Engineer: The target is the DUF424 domain-containing protein from Euryarchaeota.

Target sequence: MLLRIHRSADNKEVIGLCDRELIGRTFSEGEISISINEGFFGNQPTSEEEVIRVLMNGDNITIFGKRCVDLAVSHGILEPDSCRLINGIPYTTIIRI

Starting minibinder: MKRYAVAPFEELVKGDSSNAKEFDTEEEMMDYLRSLSLSEAKPMAYKDRKTGKIELYPAYANR

Backbone model:
């Protein structure tokens, strides 16, 4: 799993989390085409333990991929079937106020 | 209709560009993206209408 934390000067965070095999790919469905770009998701392999810690505490997490979504569901962070799909690939954004 | 659109990711993936900021060139678009500051914690994205491709942008990471 790949994890990237983007921090602003005012302590806001924007977090990208995706399955490792998705990076650099583009998925299209109908008129929508989504690129899993390294600039947002990074290229840093990250342990499940660190991923879970970030999922529990992060305020703005965009998640792409079945492995990452299943991990979040198994820890009660996401509900089953709460994600959008593109070519069968689940994705969502977790926003915590 | 201009080639490049910037809006929250959730709007672009729904095909909704009605509130998007639009640009003719990638450089103009990237200058705008770099100027964004976080007032709400929403992931921003951009769309290249020539290809239909949407990419997330970490709008606040380069500060």
């Amino acid at each position: 799993m790949l994890l990237r934390i983007h921090r602003s000067a005012d302590n806001k965070e924007v977090i990208g989390l995706c399955d490792r095999e998705l990076i650099g790919r583009t998925f299209s469905e109908g008129e929508i085409s989504i690129s899993i770009n390294e600039g947002f998701f990074g290229n840093q392999p990250t342990s499940e333990e660190e991923v879970i810690r970030v999922l529990m505490n992060g305020d703005n997490i965009t998640i792409f991929g079945k492995r990452c979504v299943d991990l979040a569901v198994s820890h009660g962070i996401l509900e089953p079937d709460s994600c959008r799909l593109i070519n069968g690939i689940p994705y969502t954004t977790i926003i915590r106020i | 209709m201009k080639r490049y659109a910037v809006a929250p990711f959730e709007e672009l993936v729904k095909g909704d560009s009605s509130n998007a900021k639009e640009f003719d060139t990638e450089e103009e678009m990237m200058d705008y993206l770099r100027s964004l500051s976080l007032s709400e914690a929403k992931p921003m994205a951009y769309k290249d209408r020539k290809t239909g491709k949407i990419e997330l942008y970490p709008a606040y990471a380069n500060r």

All structures and binding effects discussed here are predicted, not measured.

What do the binder replacements A41I and L56N do?

Analyst: Predicted binding is reduced, so the start remains the running best. Loop residue 41 trades its backbone hydrogen bond to target N60 for packing against N60 and I97. On binder strand 4, L56 lies against target F40 and F41, its backbone bonded to N37; asparagine keeps only F40. A polar group probably suits that aromatic patch poorly, though either replacement could be responsible.

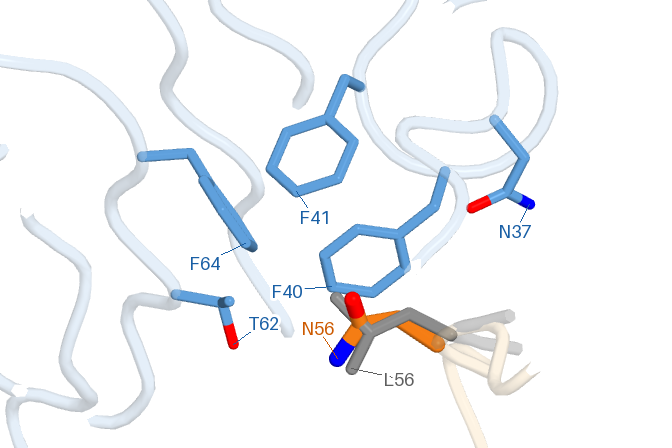
L56N is shown with the old side chain gray, the new one orange, and target residues including N37, F40 and F41 blue. Only one of the repeated predictions is pictured each time, with dashes for its possible hydrogen bonds; only those that persist from model to model count as bonds in the text.

Engineer: How about K14D, L56G and P58M?

Analyst: This design scores below the running best. Binder D14 forms a salt bridge with target R84, but the pose shifts. Glycine gives up leucine's contacts and pairs with the backbone of target S33, while binder M58 takes over target F40 and F41. Binder F9 also loses target F64.

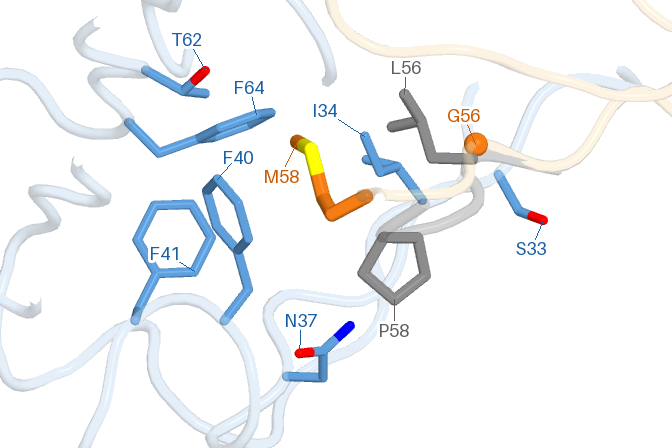
P58M and L56G appear near target S33, F40 and F41, with the old binder laid onto the new pose.

Engineer: What happens with A41L, P43H and E55N?

Analyst: Predicted binding is greatly reduced, and no reliable complex emerges. Originally, binder A41 bonds to target N60, P43 rests on target T93, and E55 hydrogen-bonds to target S35. Which disturbance matters is unclear.

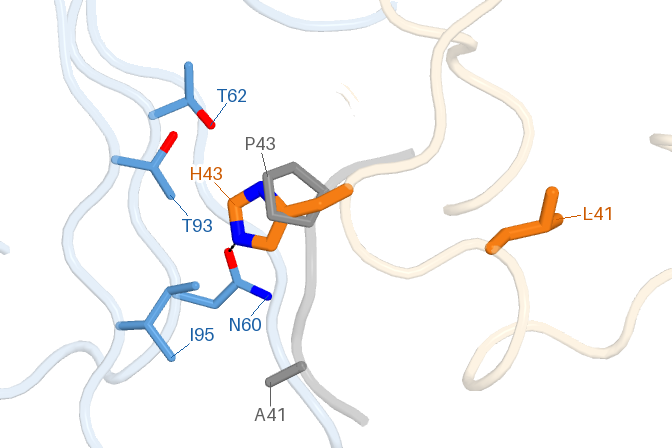
P43H and A41L are drawn with target N60, T62, T93 and I95.

Engineer: And F9V with E55R?

Analyst: The pair scores far below the running best, leaving the binder's placement uncertain. F9, on binder helix 1, normally nestles against target I34, F64 and Y91. Valine may fit that hydrophobic patch poorly, but the charge reversal at 55 could also contribute.

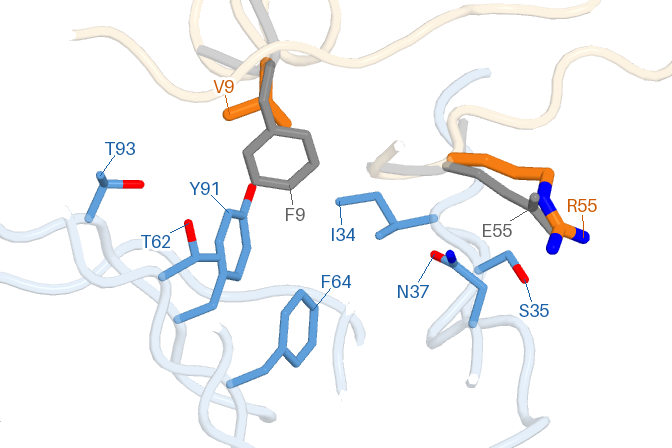
F9V and E55R are shown with target I34, S35, N37, F64 and Y91.

Engineer: What about K14Y, L38M and L56V?

Analyst: They are expected to reduce affinity sharply. Binder L38 previously meets target K12, and K14 grazes target R84. Valine might not reach the aromatic rings that L56 covers, but without a dependable structure that is conjecture.

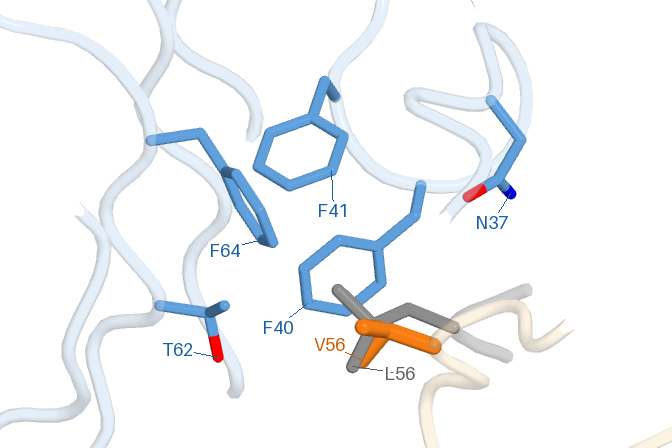
L56V appears with target N37, F40 and F41.

Engineer: How do K14Q and P43Y fare?

Analyst: They score below the running best. Glutamine settles against target R84, while tyrosine contacts target N60 in place of T93. Binder E10 gains a hydrogen bond to T93, and P58 exchanges target H6 for G39. These contacts don't clearly explain the decline.

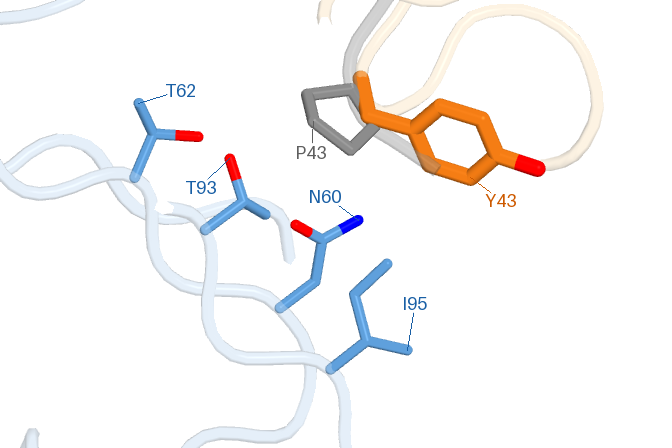
P43Y is drawn beside target N60 and T93.

Engineer: What follows from K42R and L56F?

Analyst: Predicted binding is reduced. Binder R42 reaches target I95, and phenylalanine keeps leucine's partners while adding target T62. However, binder F9 loses target F64, E55 loses its hydrogen bond to target S35, and P58 leaves target H6. Extra bulk may unsettle the surrounding fit.

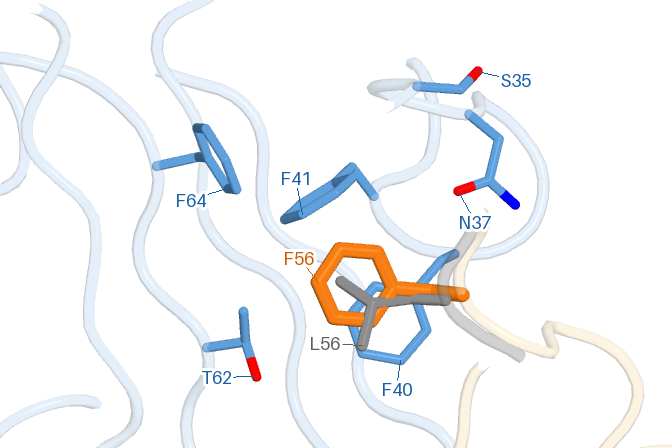
L56F is shown among target S35, F40, F41, T62 and F64.

Engineer: What about V13S, A41F and R63Q?

Analyst: Predicted binding is improved, and this becomes the running best. On helix 1, valine's packing against target I34 and R84 gives way to serine's side-chain and backbone hydrogen bonds with R84, whose charged group suits a polar partner. Binder F41 retains the backbone bond to target N60 and adds contact with target K12. Residue 63 has no lasting contact before or after. The new bonds plausibly help, but no replacement is isolated.

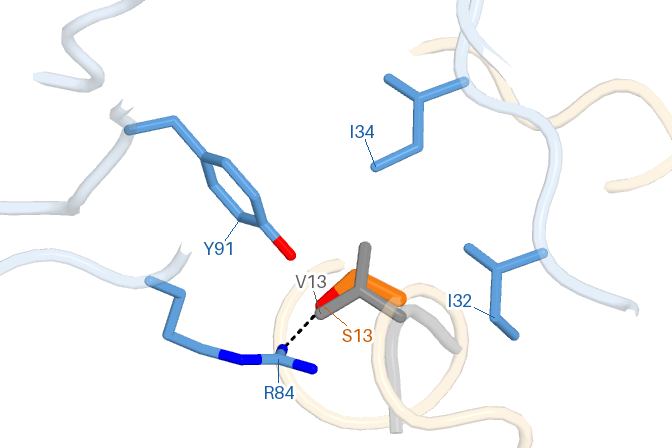
V13S appears with target I32, I34, R84 and Y91.

Engineer: On that background, what do L38Y, G52S and I54S do?

Analyst: They are expected to reduce affinity. Binder L38 sits against target K12 and V14, whereas tyrosine only skims S8 and D10, so lost packing may contribute. Residue 52 stays peripheral, and binder S54 preserves the backbone pairing with target S33 and S35.

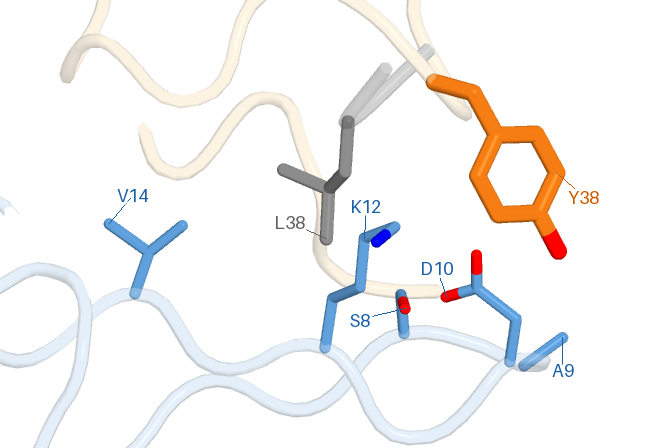
L38Y is drawn with target S8, D10, K12 and V14.

Engineer: And L12K with Y60I?

Analyst: That design scores far below the running best and has no trustworthy bound arrangement. Binder Y60 lies along target H6, R7 and S8, a surface isoleucine may cover less well. Binder L12 only brushes target I32, though a charge there could disturb the binder's own packing.

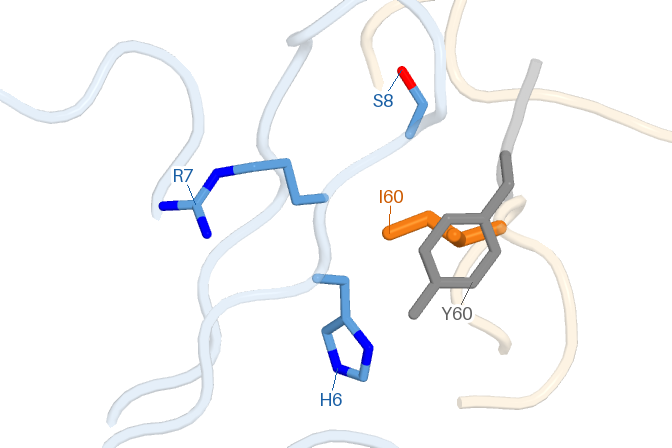
Y60I is shown beside target H6, R7 and S8.

Engineer: How do F9M, K53V and L56P compare?

Analyst: Predicted binding is much reduced, and the new contacts can't be assigned. The replacements alter both F9's and L56's hydrophobic contact sites, plus the lysine against target T26. Proline also lacks a backbone amide hydrogen, which could disrupt bonding along strand 4.

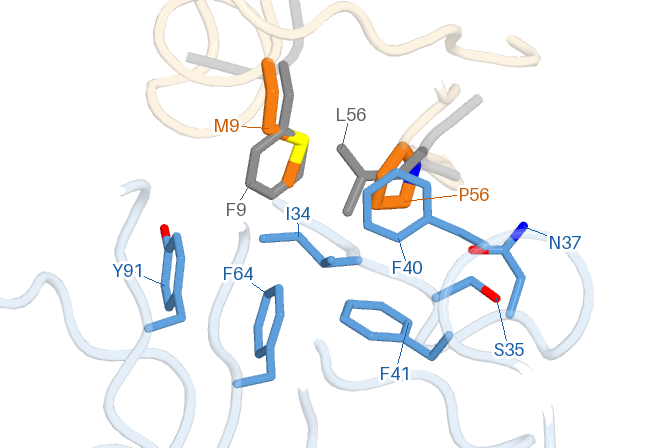
L56P and F9M appear with target N37, F40, F41, F64 and Y91.

Engineer: What about F9D and K53I?

Analyst: A large reduction in affinity is expected, again without a credible complex. Aspartate would put a charge where phenylalanine meets target I34, F64 and Y91, which is probably costly. The share due to K53I is unknown.

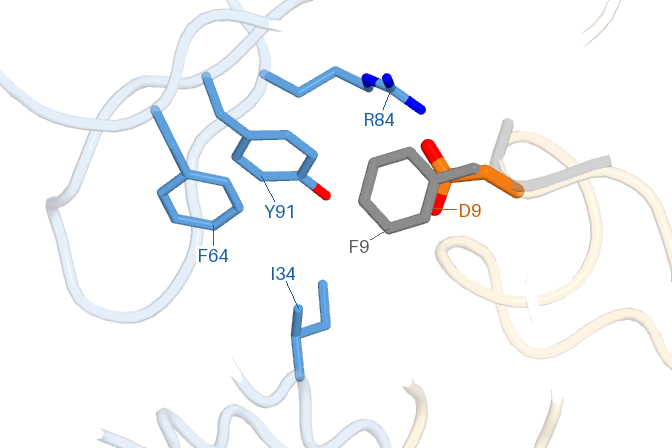
F9D is drawn with target I34, F64, R84 and Y91.

Engineer: And F9Y with K53L?

Analyst: They score far below the running best. Tyrosine keeps target Y91 but loses I34 and F64, and binder S13 loses its backbone bond to target R84. Leucine retains target T26 and adds S33. Even a hydroxyl may be unwelcome at position 9, although the replacement at 53 clouds that inference.

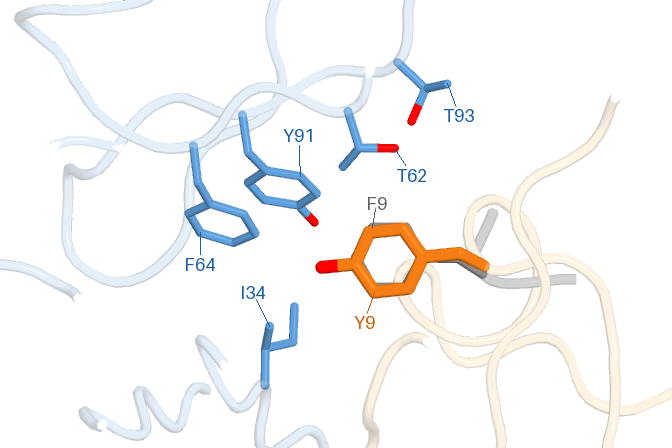
F9Y is shown among target I34, F64 and Y91.

Engineer: What do binder replacements F41N and A61K do?

Analyst: Predicted binding is essentially unchanged, so neither is carried forward. Asparagine contacts target I95 instead of K12 and N60, and residue 61 loses a faint contact with target S8. This suggests that a ring at binder position 41 is dispensable.

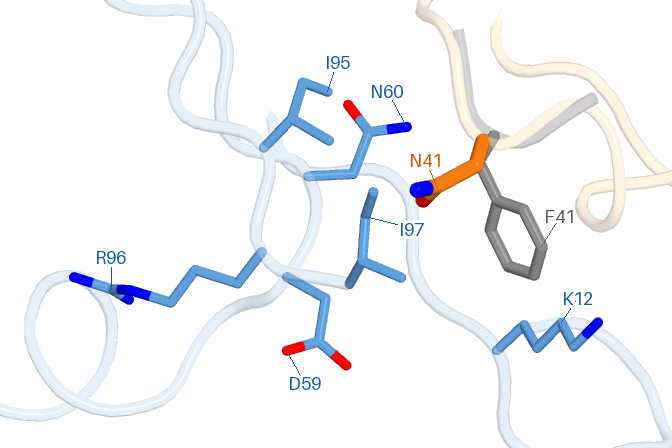
Binder F41N appears with target K12, N60 and I95.

Engineer: How about K21E and A59P?

Analyst: They are expected to enhance affinity, and both join the running best. Alanine 59 has no stable target contact, whereas proline fits against target H6, V14 and F40. Neighbouring binder P58 moves from H6 and F40 to target G39. Proline may fill this surface while stiffening the loop. Residue 21, on strand 2, stays out of the interface, though an indirect contribution remains possible.

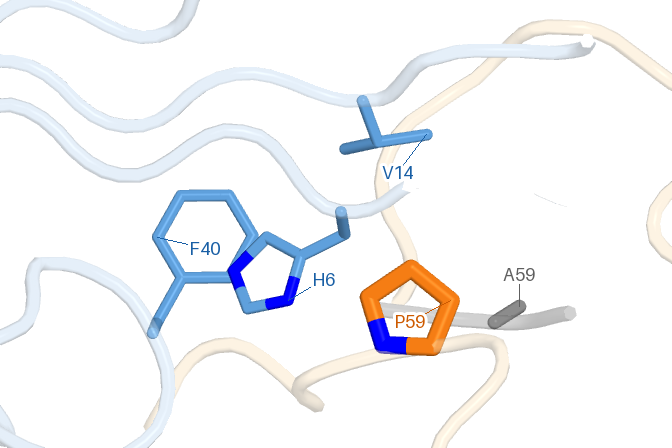
A59P is drawn with target H6, V14 and F40.

Engineer: What happens with binder replacements F41H, L56W and Y57G?

Analyst: Predicted binding is greatly reduced. Tryptophan adds target I34, I36, T62 and F64 to leucine's partners, but binder F9 loses F64, suggesting competition for space. Histidine keeps the backbone bond to target N60 while giving up packing with D59, N60 and I97. Residue 57 remains marginal to the interface, though glycine could loosen its strand.

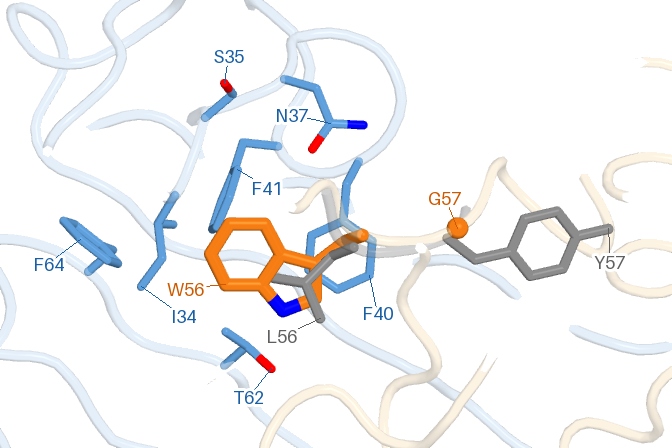
L56W and Y57G are shown with target I34, F40, F41, T62 and F64.

Engineer: Which design is best overall?

Analyst: The one carrying V13S, K21E, A41F, A59P and R63Q. It scores far above the start, with a confidently predicted interface.

Its sequence: MKRYAVAPFEELSKGDSSNAEEFDTEEEMMDYLRSLSLSEFKPMAYKDRKTGKIELYPPYANQ

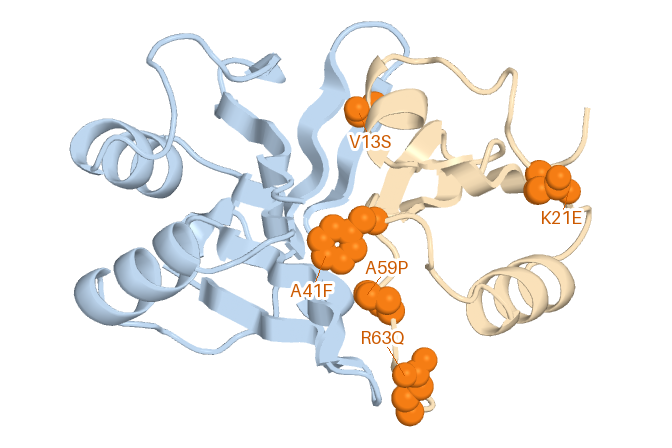
The whole final complex shows the target in pale blue and the binder in pale orange, with side chains that differ from the start as orange spheres.

Engineer: What does this target want from a binder?

Analyst: The predictions favor phenylalanine at binder position 9, against target I34, F64 and Y91, and leucine at 56, against target F40 and F41. Strand 4 attaches through backbone hydrogen bonds, from I54 to target S33 and S35 and from L56 to target N37, with binder K53 and E55 packing alongside.

Around that core, they favor a small polar serine at 13 for target R84, proline at 59 for target H6, V14 and F40, and tyrosine at 60 along target H6 to S8. Binder P43 stays against target T93, while position 41, near target N60, appears more tolerant.

They disfavor replacing F9, even with tyrosine, putting smaller, polar or aromatic residues at 56, and introducing glycine or proline at the tested strand positions. Because the replacements come in groups, these preferences are inferences, but added contacts seem to offer little when they displace the core ones.